The target is large ribosomal subunit protein uL22 from Clavibacter sepedonicus.

Target sequence: MVESIARVRHIRVTPQKARRVVDMIRGKQAEEALAILKFAPQGASEPIYKLVASAMANARVKADASNSFLAEQDLYIAKAFVDEGTTLKRFQPRAQGRAFRINKRTSHITVVLATPDEADVATTAKKASK

Starting nanobody binder, numbered sequentially along the chain: EVQLAESGGGLVEPGGSLRLSCAASGRDFDIQSMGWGRQAPGKQRELVATISIGGRTSYVDSVKGRFTISRDNAKNTVYLQMNSLKPEDTAVYYCNAFYLNADGNFAKSWGQGTQVTVSS

Folding the sequences together gives this model.
């Protein structure tokens, strides 16, 4: 089994918005996830697309290092989640002698790609005895 | 669960060609990719070629330029065109499928295999 991880930090998208996009792809085959993200209208779709593509590249590097043949088509999104990032502070300090803050929340996004185990007729497809 | 049926193996002379077929059947599955592996006597099974539902292909280096994988999505059937066959291609060729089962889990299944023998 090959497992690959990619993270991006400080994306200027709120965690709630990022989670909506991540939820669309969690558990999908990686190639399908890229197709979904390519045409999705949400602003978080592009950075998440790049993140999935990066994780696929990471899986290739890992497979090459272990002399494993990797069929990229066998990768699926085993985990995908969003953590709250830092809040970006913006000031207008020169305006009217009074500063005011604009708070913009950021997100950290993690995806984990994996291949299924090589067990023939996976346990769920093969009936347990009884 | 996915059931895989291979066909098209046989005996062929070096330099010859064969075309393998594999049909996937069963209920409550969503195939993501299909492919071929092979196992020569006394060796471990190795992946040979894969094709995704979108048509993206991958090949092991030893068969690039000689083997072509293709797919008929309407029939859930994958083909492996093997040209310029060599004695070292002699193996049992197994079809495989990477799919989403009814429980929402990804799985990989292998068929029973078809013998390909390349000898003078």
């Amino acid at each position: 089994m090959v497992e690959s991880i990619a993270r991006v930090r400080h994306i200027r998208v709120t965690p709630q918005k990022a989670r909506r996009v991540v939820d669309m792809i969690r558990g999908k085959q990686a190639e399908e996830a890229l197709a979904i993200l390519k045409f999705a209208p949400q602003g978080a779709s592009e950075p998440i697309y790049k993140l999935v593509a990066s994780a696929m590249a990471n899986a290739r590097v890992k497979a090459d290092a272990s002399n494993s043949f990797l069929a990229e088509q066998d990768l699926y999104i085993a985990k995908a989640f969003v953590d709250e990032g830092t809040t970006l502070k913006r000031f207008q300090p020169r305006a009217q002698g009074r500063a005011f803050r604009i708070n913009k929340r950021t997100s950290h996004i993690t995806v984990v790609l994996a291949t299924p185990d090589e067990a023939d007729v996976a346990t769920t497809a093969k009936k347990a005895s009884k | 669960e996915v059931q895989l049926a291979e066909s098209g193996g046989g005996l062929v002379e070096p330099g010859g060609s064969l075309r393998l077929s594999c049909a996937a059947s069963g209920r409550d599955f969503d195939i993501q990719s299909m492919g071929w592996g092979r196992q020569a006597p006394g060796k471990q099974r190795e992946l040979v070629a894969t094709i995704s539902i979108g048509g993206r292909t991958s090949y092991v280096d030893s068969v690039k330029g000689r083997f072509t994988i293709s797919r008929d999505n309407a029939k859930n059937t994958v083909y492996l065109q093997m040209n310029s066959l060599k004695p070292e291609d002699t193996a049992v060729y197994y079809c495989n499928a990477f799919y989403l089962n009814a429980d929402g889990n990804f799985a990989k299944s292998w068929g029973q295999g078809t013998q390909v023998t390349v000898s003078s």

All structures and effects described here are computational predictions, not measurements.

## Mutant 1: D30S, S33Y, N96H

The combined D30S, S33Y and N96H change is predicted to help binding. The starting design has no reliable bound position, whereas this mutant settles against target Q73 and D74, in a helical stretch. Binder Y33 in CDR1 packs on Q73 and hydrogen bonds to the side chain and backbone of D74. Binder H96, at the base of CDR3, also packs against D74 and hydrogen bonds to it.

Both rings can donate hydrogen bonds, which plausibly suits an acidic partner. Binder S30 in CDR1 makes no lasting contact, but the substitutions arrive together, so none can be credited alone. All three carry forward.

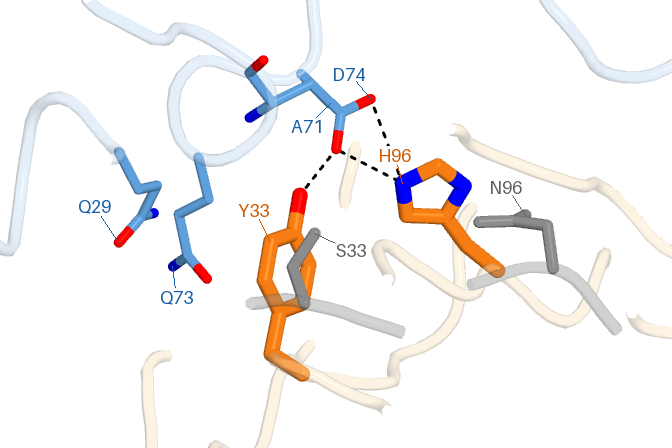
S33Y and N96H near target Q29, A71, Q73 and D74, with old side chains in gray, new ones in orange and target residues in blue. In every panel, a dashed line is a polar contact in that particular model; the description keeps to bonds found in a majority of the models.

## Mutant 2: D103P

If the binder takes on D103P, its engagement with the target will likely be severely impaired. Binder D103 in CDR3 has no stable target contact, yet the mutant cannot be placed with confidence. The contacts do not explain this. Proline restricts the backbone and may distort the loop. D103 stays.

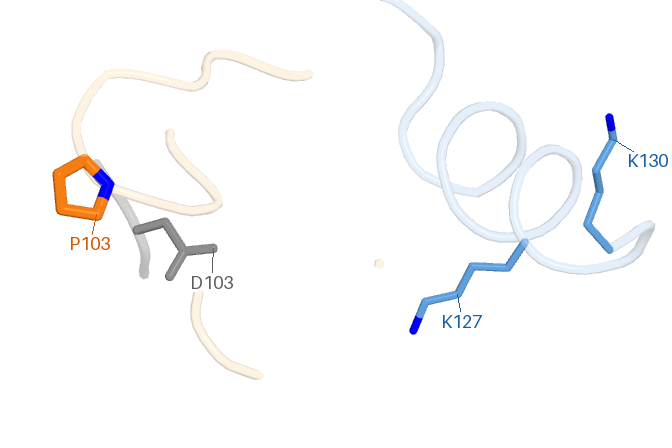
D103P with target K127 and K130.

## Mutant 3: F106S

What is modeled here is F106S, and it appears to impair binding greatly. Binder F106 in CDR3 lies against target K28, Q29, Y76 and P116, where loops meet a strand. With serine, no dependable complex forms. A small polar side chain probably cannot cover the surface that the ring does, and F106 is kept.

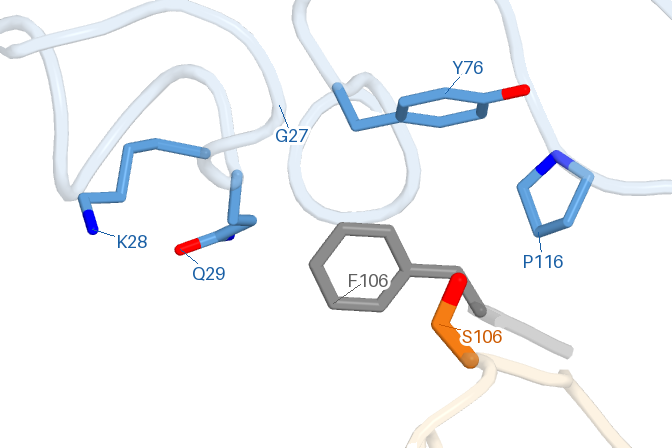
F106S laid onto the earlier design's pose, with target G27, K28, Q29, Y76 and P116.

## Mutant 4: F98T

With F98T in place, predicted binding is far weaker than for the best design so far. Binder F98 in CDR3 packs on target Q29, D74 and P116, linking distant parts of the target chain. Threonine leaves the binding mode uncertain, likely because it is too short to span them. The substitution is dropped.

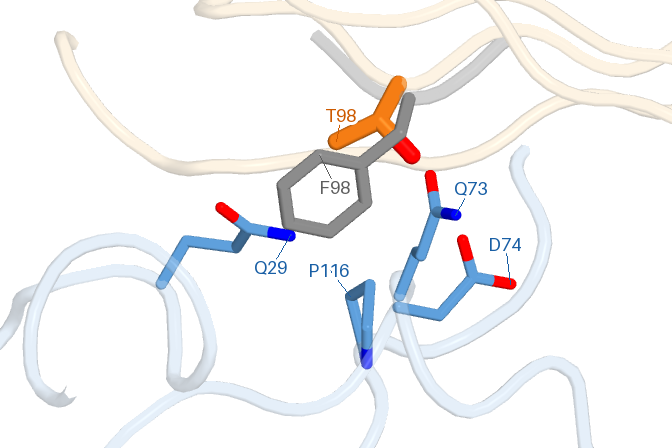
F98T laid onto the earlier design's pose, with target Q29, Q73, D74 and P116.

## Mutant 5: Q32K

The model output for Q32K is improved binding to the target. Binder Q32 in CDR1 has no consistent contact, while lysine just grazes target Q29 and E32. A positive charge near the glutamate may help, although such light contact is a thin explanation. The gain comes despite binder Y33 losing its hydrogen bond to the target D74 backbone and binder R45 losing its packing on target F69. Q32K carries forward.

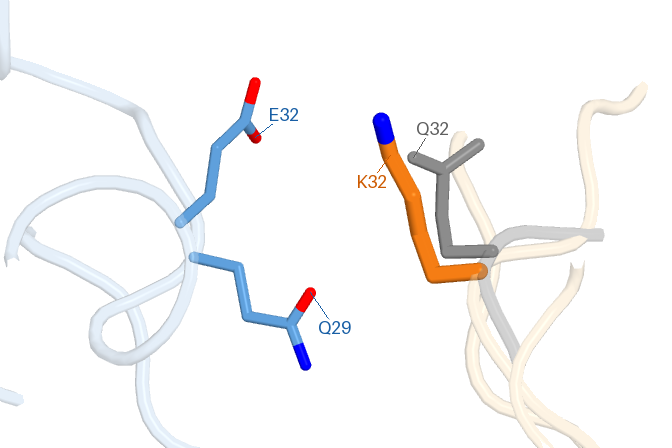
Q32K with target Q29 and E32.

## Mutant 6: Y99F, F106H, A107L

For Y99F, F106H and A107L, all in CDR3, the computed call is much weaker binding than for the best design so far. Binder F99 and L107 pack on target A119, where their predecessors only brushed the target. Binder H106 hydrogen bonds to the target G27 backbone and packs on G27 and Y76, but gives up K28, Q29 and P116.

Elsewhere, binder F98 gains packing on target Y76, and binder K108 makes a backbone hydrogen bond with target D117. In the binder framework, however, Q44 loses its hydrogen bond to the target N67 backbone, and W110 leaves target F69 and E118. The losses seem to outweigh the gains, though no single substitution can be blamed. None is kept.

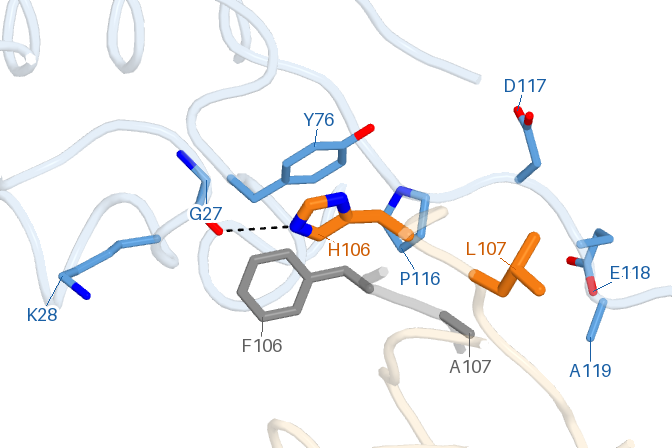
F106H and A107L with target G27, K28, Y76 and P116 through A119.

## Mutant 7: F106W

The F106W change is predicted to help binding. Binder W106 no longer packs on target K28, but keeps Q29, Y76 and P116 and adds a hydrogen bond to the G27 backbone. Binder K32 also now packs on target Q29. Histidine made the G27 bond too, in a mutant that fared poorly, so tryptophan's advantage may lie in combining a donor with a broad aromatic face. F106W carries forward.

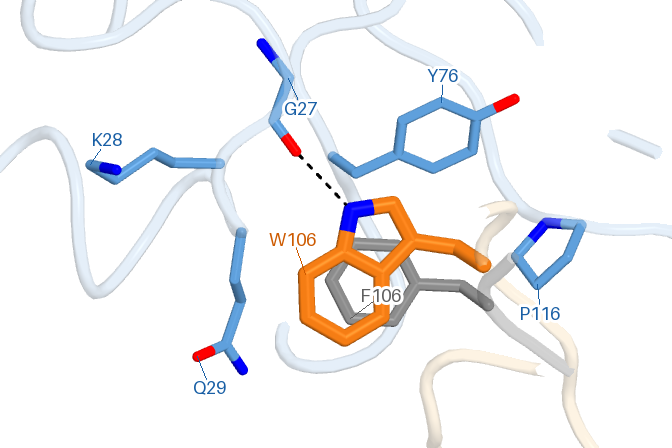
F106W with target G27, K28, Q29, Y76 and P116.

## Mutant 8: Y33R, T50I, W106E

If the binder takes on Y33R, T50I and W106E, its engagement will likely be badly impaired. No convincing bound arrangement remains. Binder Y33 had engaged target Q73 and D74, and binder T50 in CDR2 had packed on and hydrogen bonded to Q73. Isoleucine lacks that hydroxyl, arginine lacks tyrosine's ring, and glutamate puts a charge where binder W106 covered target Y76. Any of these could be responsible, and all are discarded.

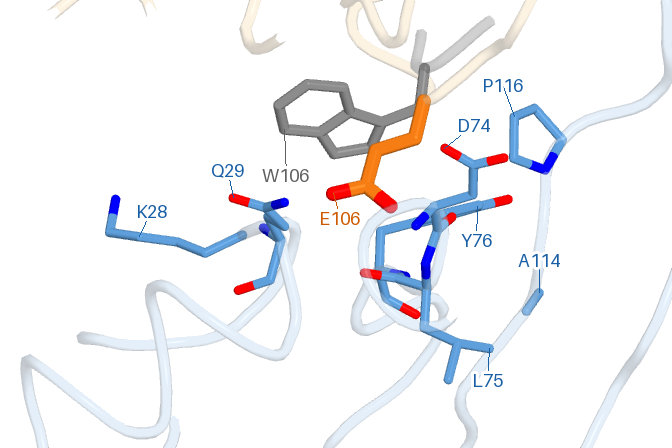
W106E laid onto the earlier design's pose, with target residues including K28, Q29, Y76 and P116.

## Mutant 9: W106I

Here the model tests W106I, which appears to impair binding sharply. Binder W106 bonds to the target G27 backbone and packs on Q29, Y76 and P116, while the isoleucine mutant has no well-defined placement. Phenylalanine held this site without a side-chain hydrogen bond, so the missing flat ring is the likelier cause. Hydrophobicity alone seems insufficient, and W106 stays.

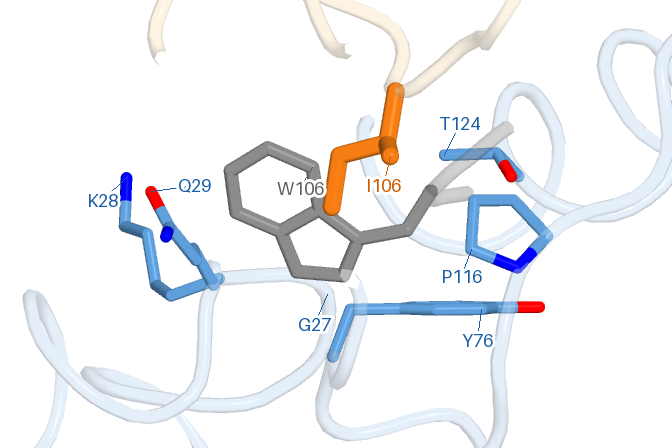
W106I with target G27, K28, Q29, Y76, P116 and T124.

## Mutant 10: F29V, R56N, K108S

With F29V, R56N and K108S in place, predicted binding is stronger than for the best design so far. Binder positions 29 in CDR1 and 56 in CDR2 have no persistent contact before or after. In CDR3, binder K108 packs on target P116, D117 and E118, whereas S108 forms a backbone-to-backbone hydrogen bond with A119. Binder Q44 gains packing on target F69, and binder W106 loses target P116.

A shorter side chain may let the backbones approach each other, but this mutant does not isolate K108S. All three substitutions carry forward.

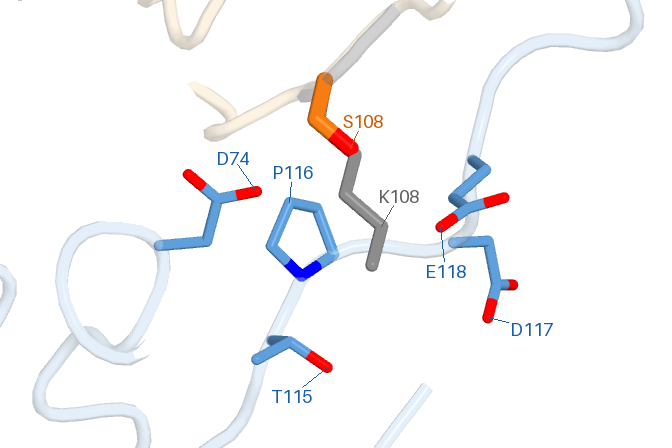
K108S with target D74, T115, P116, D117 and E118.

## Mutant 11: K32D, Y33L, F98N

The model output for K32D, Y33L and F98N is greatly impaired binding. In the best design so far, binder K32 packs on target Q29 and forms a salt bridge with target E32, which aspartate would be expected to repel. The other substitutions remove the binder's Y33 hydroxyl from target D74 and its F98 ring from target Q29, D74 and P116. The mutant finds no reliable position, and the causes cannot be separated. It is set aside.

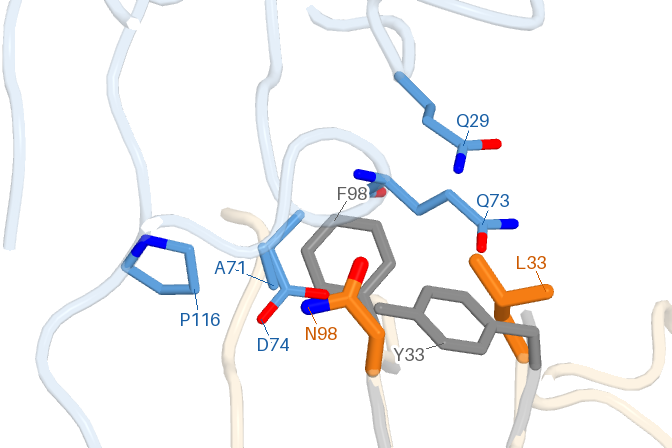
F98N and Y33L laid onto the earlier design's pose, with target Q29, A71, Q73, D74 and P116.

## Mutant 12: K32Y, F98L, S108L

For K32Y, F98L and S108L, the computed call is far weaker binding than for the best design so far. Binder Y32 packs on and hydrogen bonds to target Q29, but the salt bridge to target E32 is gone. Binder L98 reaches only target P116, losing Q29 and D74. Binder L108 keeps the backbone bond with target A119 and adds packing on D74 and P116, while binder Q44 loses target F69 and its hydrogen bond to the S68 backbone. The new contacts apparently do not compensate, and nothing is kept.

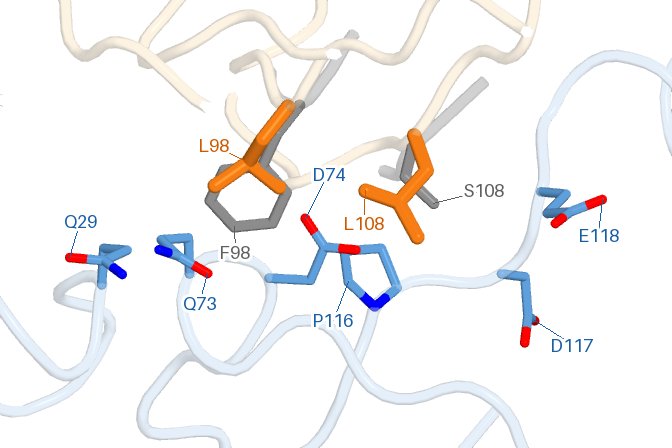
S108L and F98L with target Q29, Q73, D74, P116, D117 and E118.

## Mutant 13: S108V

The S108V change is predicted to be roughly neutral for binding. Binder V108 trades the backbone hydrogen bond with target A119 for packing on D74, P116 and E118. Binder W106 regains target P116 but loses Q29, and binder Q44 comes away from target F69. These exchanges seem to cancel, suggesting some tolerance at this position. S108 stays.

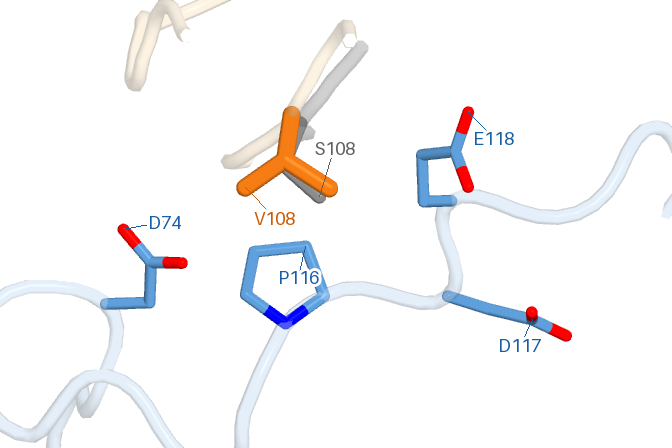
S108V with target D74, P116, D117 and E118.

## Mutant 14: F98I

If the binder takes on F98I, its engagement will likely be much reduced. The packing of binder F98 on target Q29, D74 and P116 gives way to an uncertain complex. Isoleucine is hydrophobic where threonine was polar, yet it also fares badly, which points to a need for the ring's reach and shape. F98 is retained.

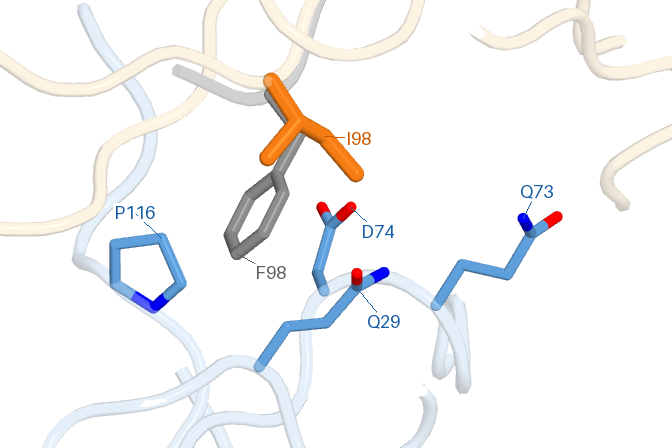
F98I laid onto the earlier design's pose, with target Q29, Q73, D74 and P116.

## Mutant 15: Y33L

What is modeled in this case is Y33L, and it appears to impair binding greatly. Binder L33 still packs on target Q73, and binder framework residue L47 gains packing on target A71, but the hydrogen bond to target D74 disappears. With the substitution isolated, this suggests that tyrosine's reach to the aspartate matters and that packing alone does not replace it. Y33 stays.

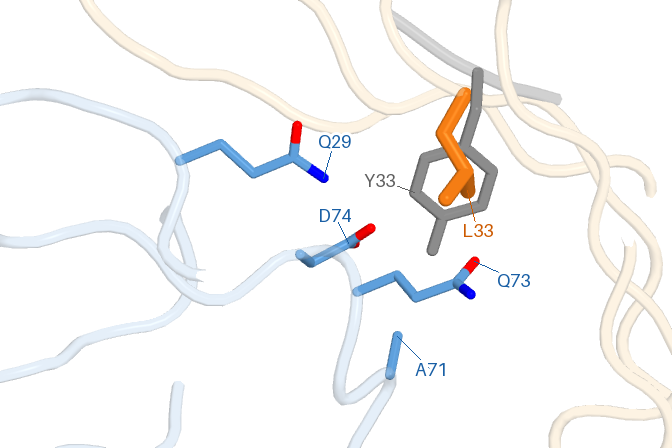
Y33L with target Q29, A71, Q73 and D74.

## Mutant 16: Y33T, F98H, S108H

With Y33T, F98H and S108H in place, predicted binding falls far below that of the best design so far, and the binder has no trustworthy placement. Threonine at binder 33 is probably too short to reach target D74. Histidine at binder 98 is a smaller, more polar ring for target Q29, D74 and P116, and at binder 108 it adds bulk where serine's backbone bonded to target A119. Their separate effects are unknown, and none carries forward.

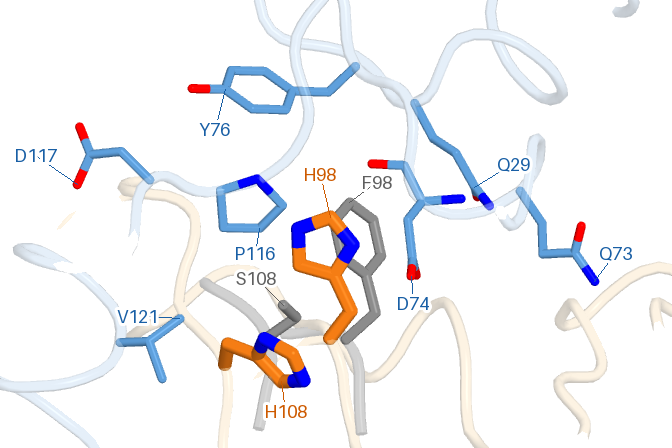
F98H and S108H with target residues including Q29, D74, Y76, P116 and D117.

## Mutant 17: F98L

The model output for F98L alone is severely impaired binding. Without binder F98 against target Q29, D74 and P116, the complex is poorly defined. Leucine retained only P116 in mutant 12, so both results suggest that an aliphatic side chain cannot stand in for this ring. F98 stays.

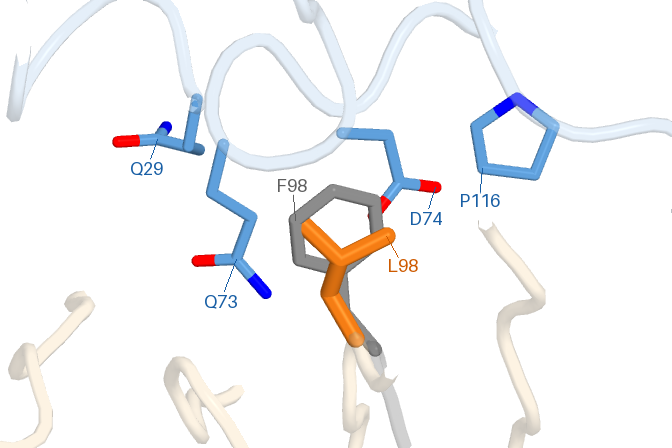
F98L laid onto the earlier design's pose, with target Q29, Q73, D74 and P116.

## Mutant 18: K32R, F98V, S109N

For K32R, F98V and S109N, the computed call is much weaker binding than for the best design so far, with no dependable bound position. Arginine preserves the charge that binder K32 offers target E32, and binder S109 in CDR3 only skims target A119. Valine removes the binder F98 ring from target Q29, D74 and P116. Earlier results make that the likeliest cause, although it is not isolated here. The mutant is dropped.

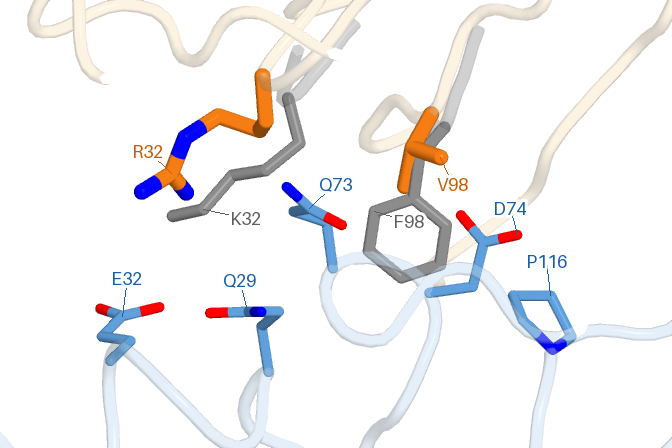
F98V and K32R with target Q29, E32, Q73, D74 and P116.

## The final design and what the target wants

The overall best is mutant 10, which carries F29V, D30S, Q32K, S33Y, R56N, N96H, F106W and K108S. It has a confidently modeled interface and is predicted to bind far better than the starting design.

Final sequence: EVQLAESGGGLVEPGGSLRLSCAASGRDVSIKYMGWGRQAPGKQRELVATISIGGNTSYVDSVKGRFTISRDNAKNTVYLQMNSLKPEDTAVYYCHAFYLNADGNWASSWGQGTQVTVSS

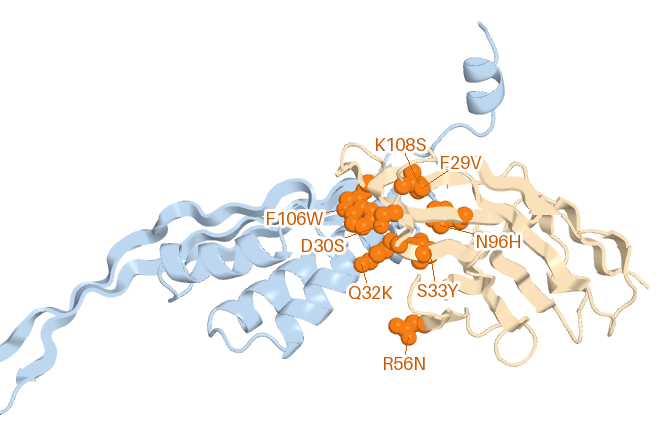
The whole final complex, with the target in pale blue, the binder in pale orange and side chains that differ from the start as orange spheres.

The predictions favor aromatic side chains at two CDR3 positions. Binder 98 does best as phenylalanine, spanning target Q29, D74 and P116. Binder 106 does best as tryptophan, packing on target Q29 and Y76 and hydrogen bonding to the G27 backbone.

They also favor polar partners for the target's helical residues. Binder Y33 and H96 hydrogen bond to target D74, binder Y33 and T50 engage target Q73, and binder K32 pairs with target E32. Of these binder positions, only 32 and 33 are tested singly.

At binder 108, serine and valine do about equally well, one through a backbone bond to target A119 and the other through packing. The binder framework completes the modeled interface, with Q44, R45 and W110 against target F69, Q44 bonded to the target S68 backbone and W110 bonded to target E118.

The predictions argue against small or aliphatic side chains at binder 98 and 106, against giving up the tyrosine at 33, and against proline at 103, even though that position has no steady contact with the target.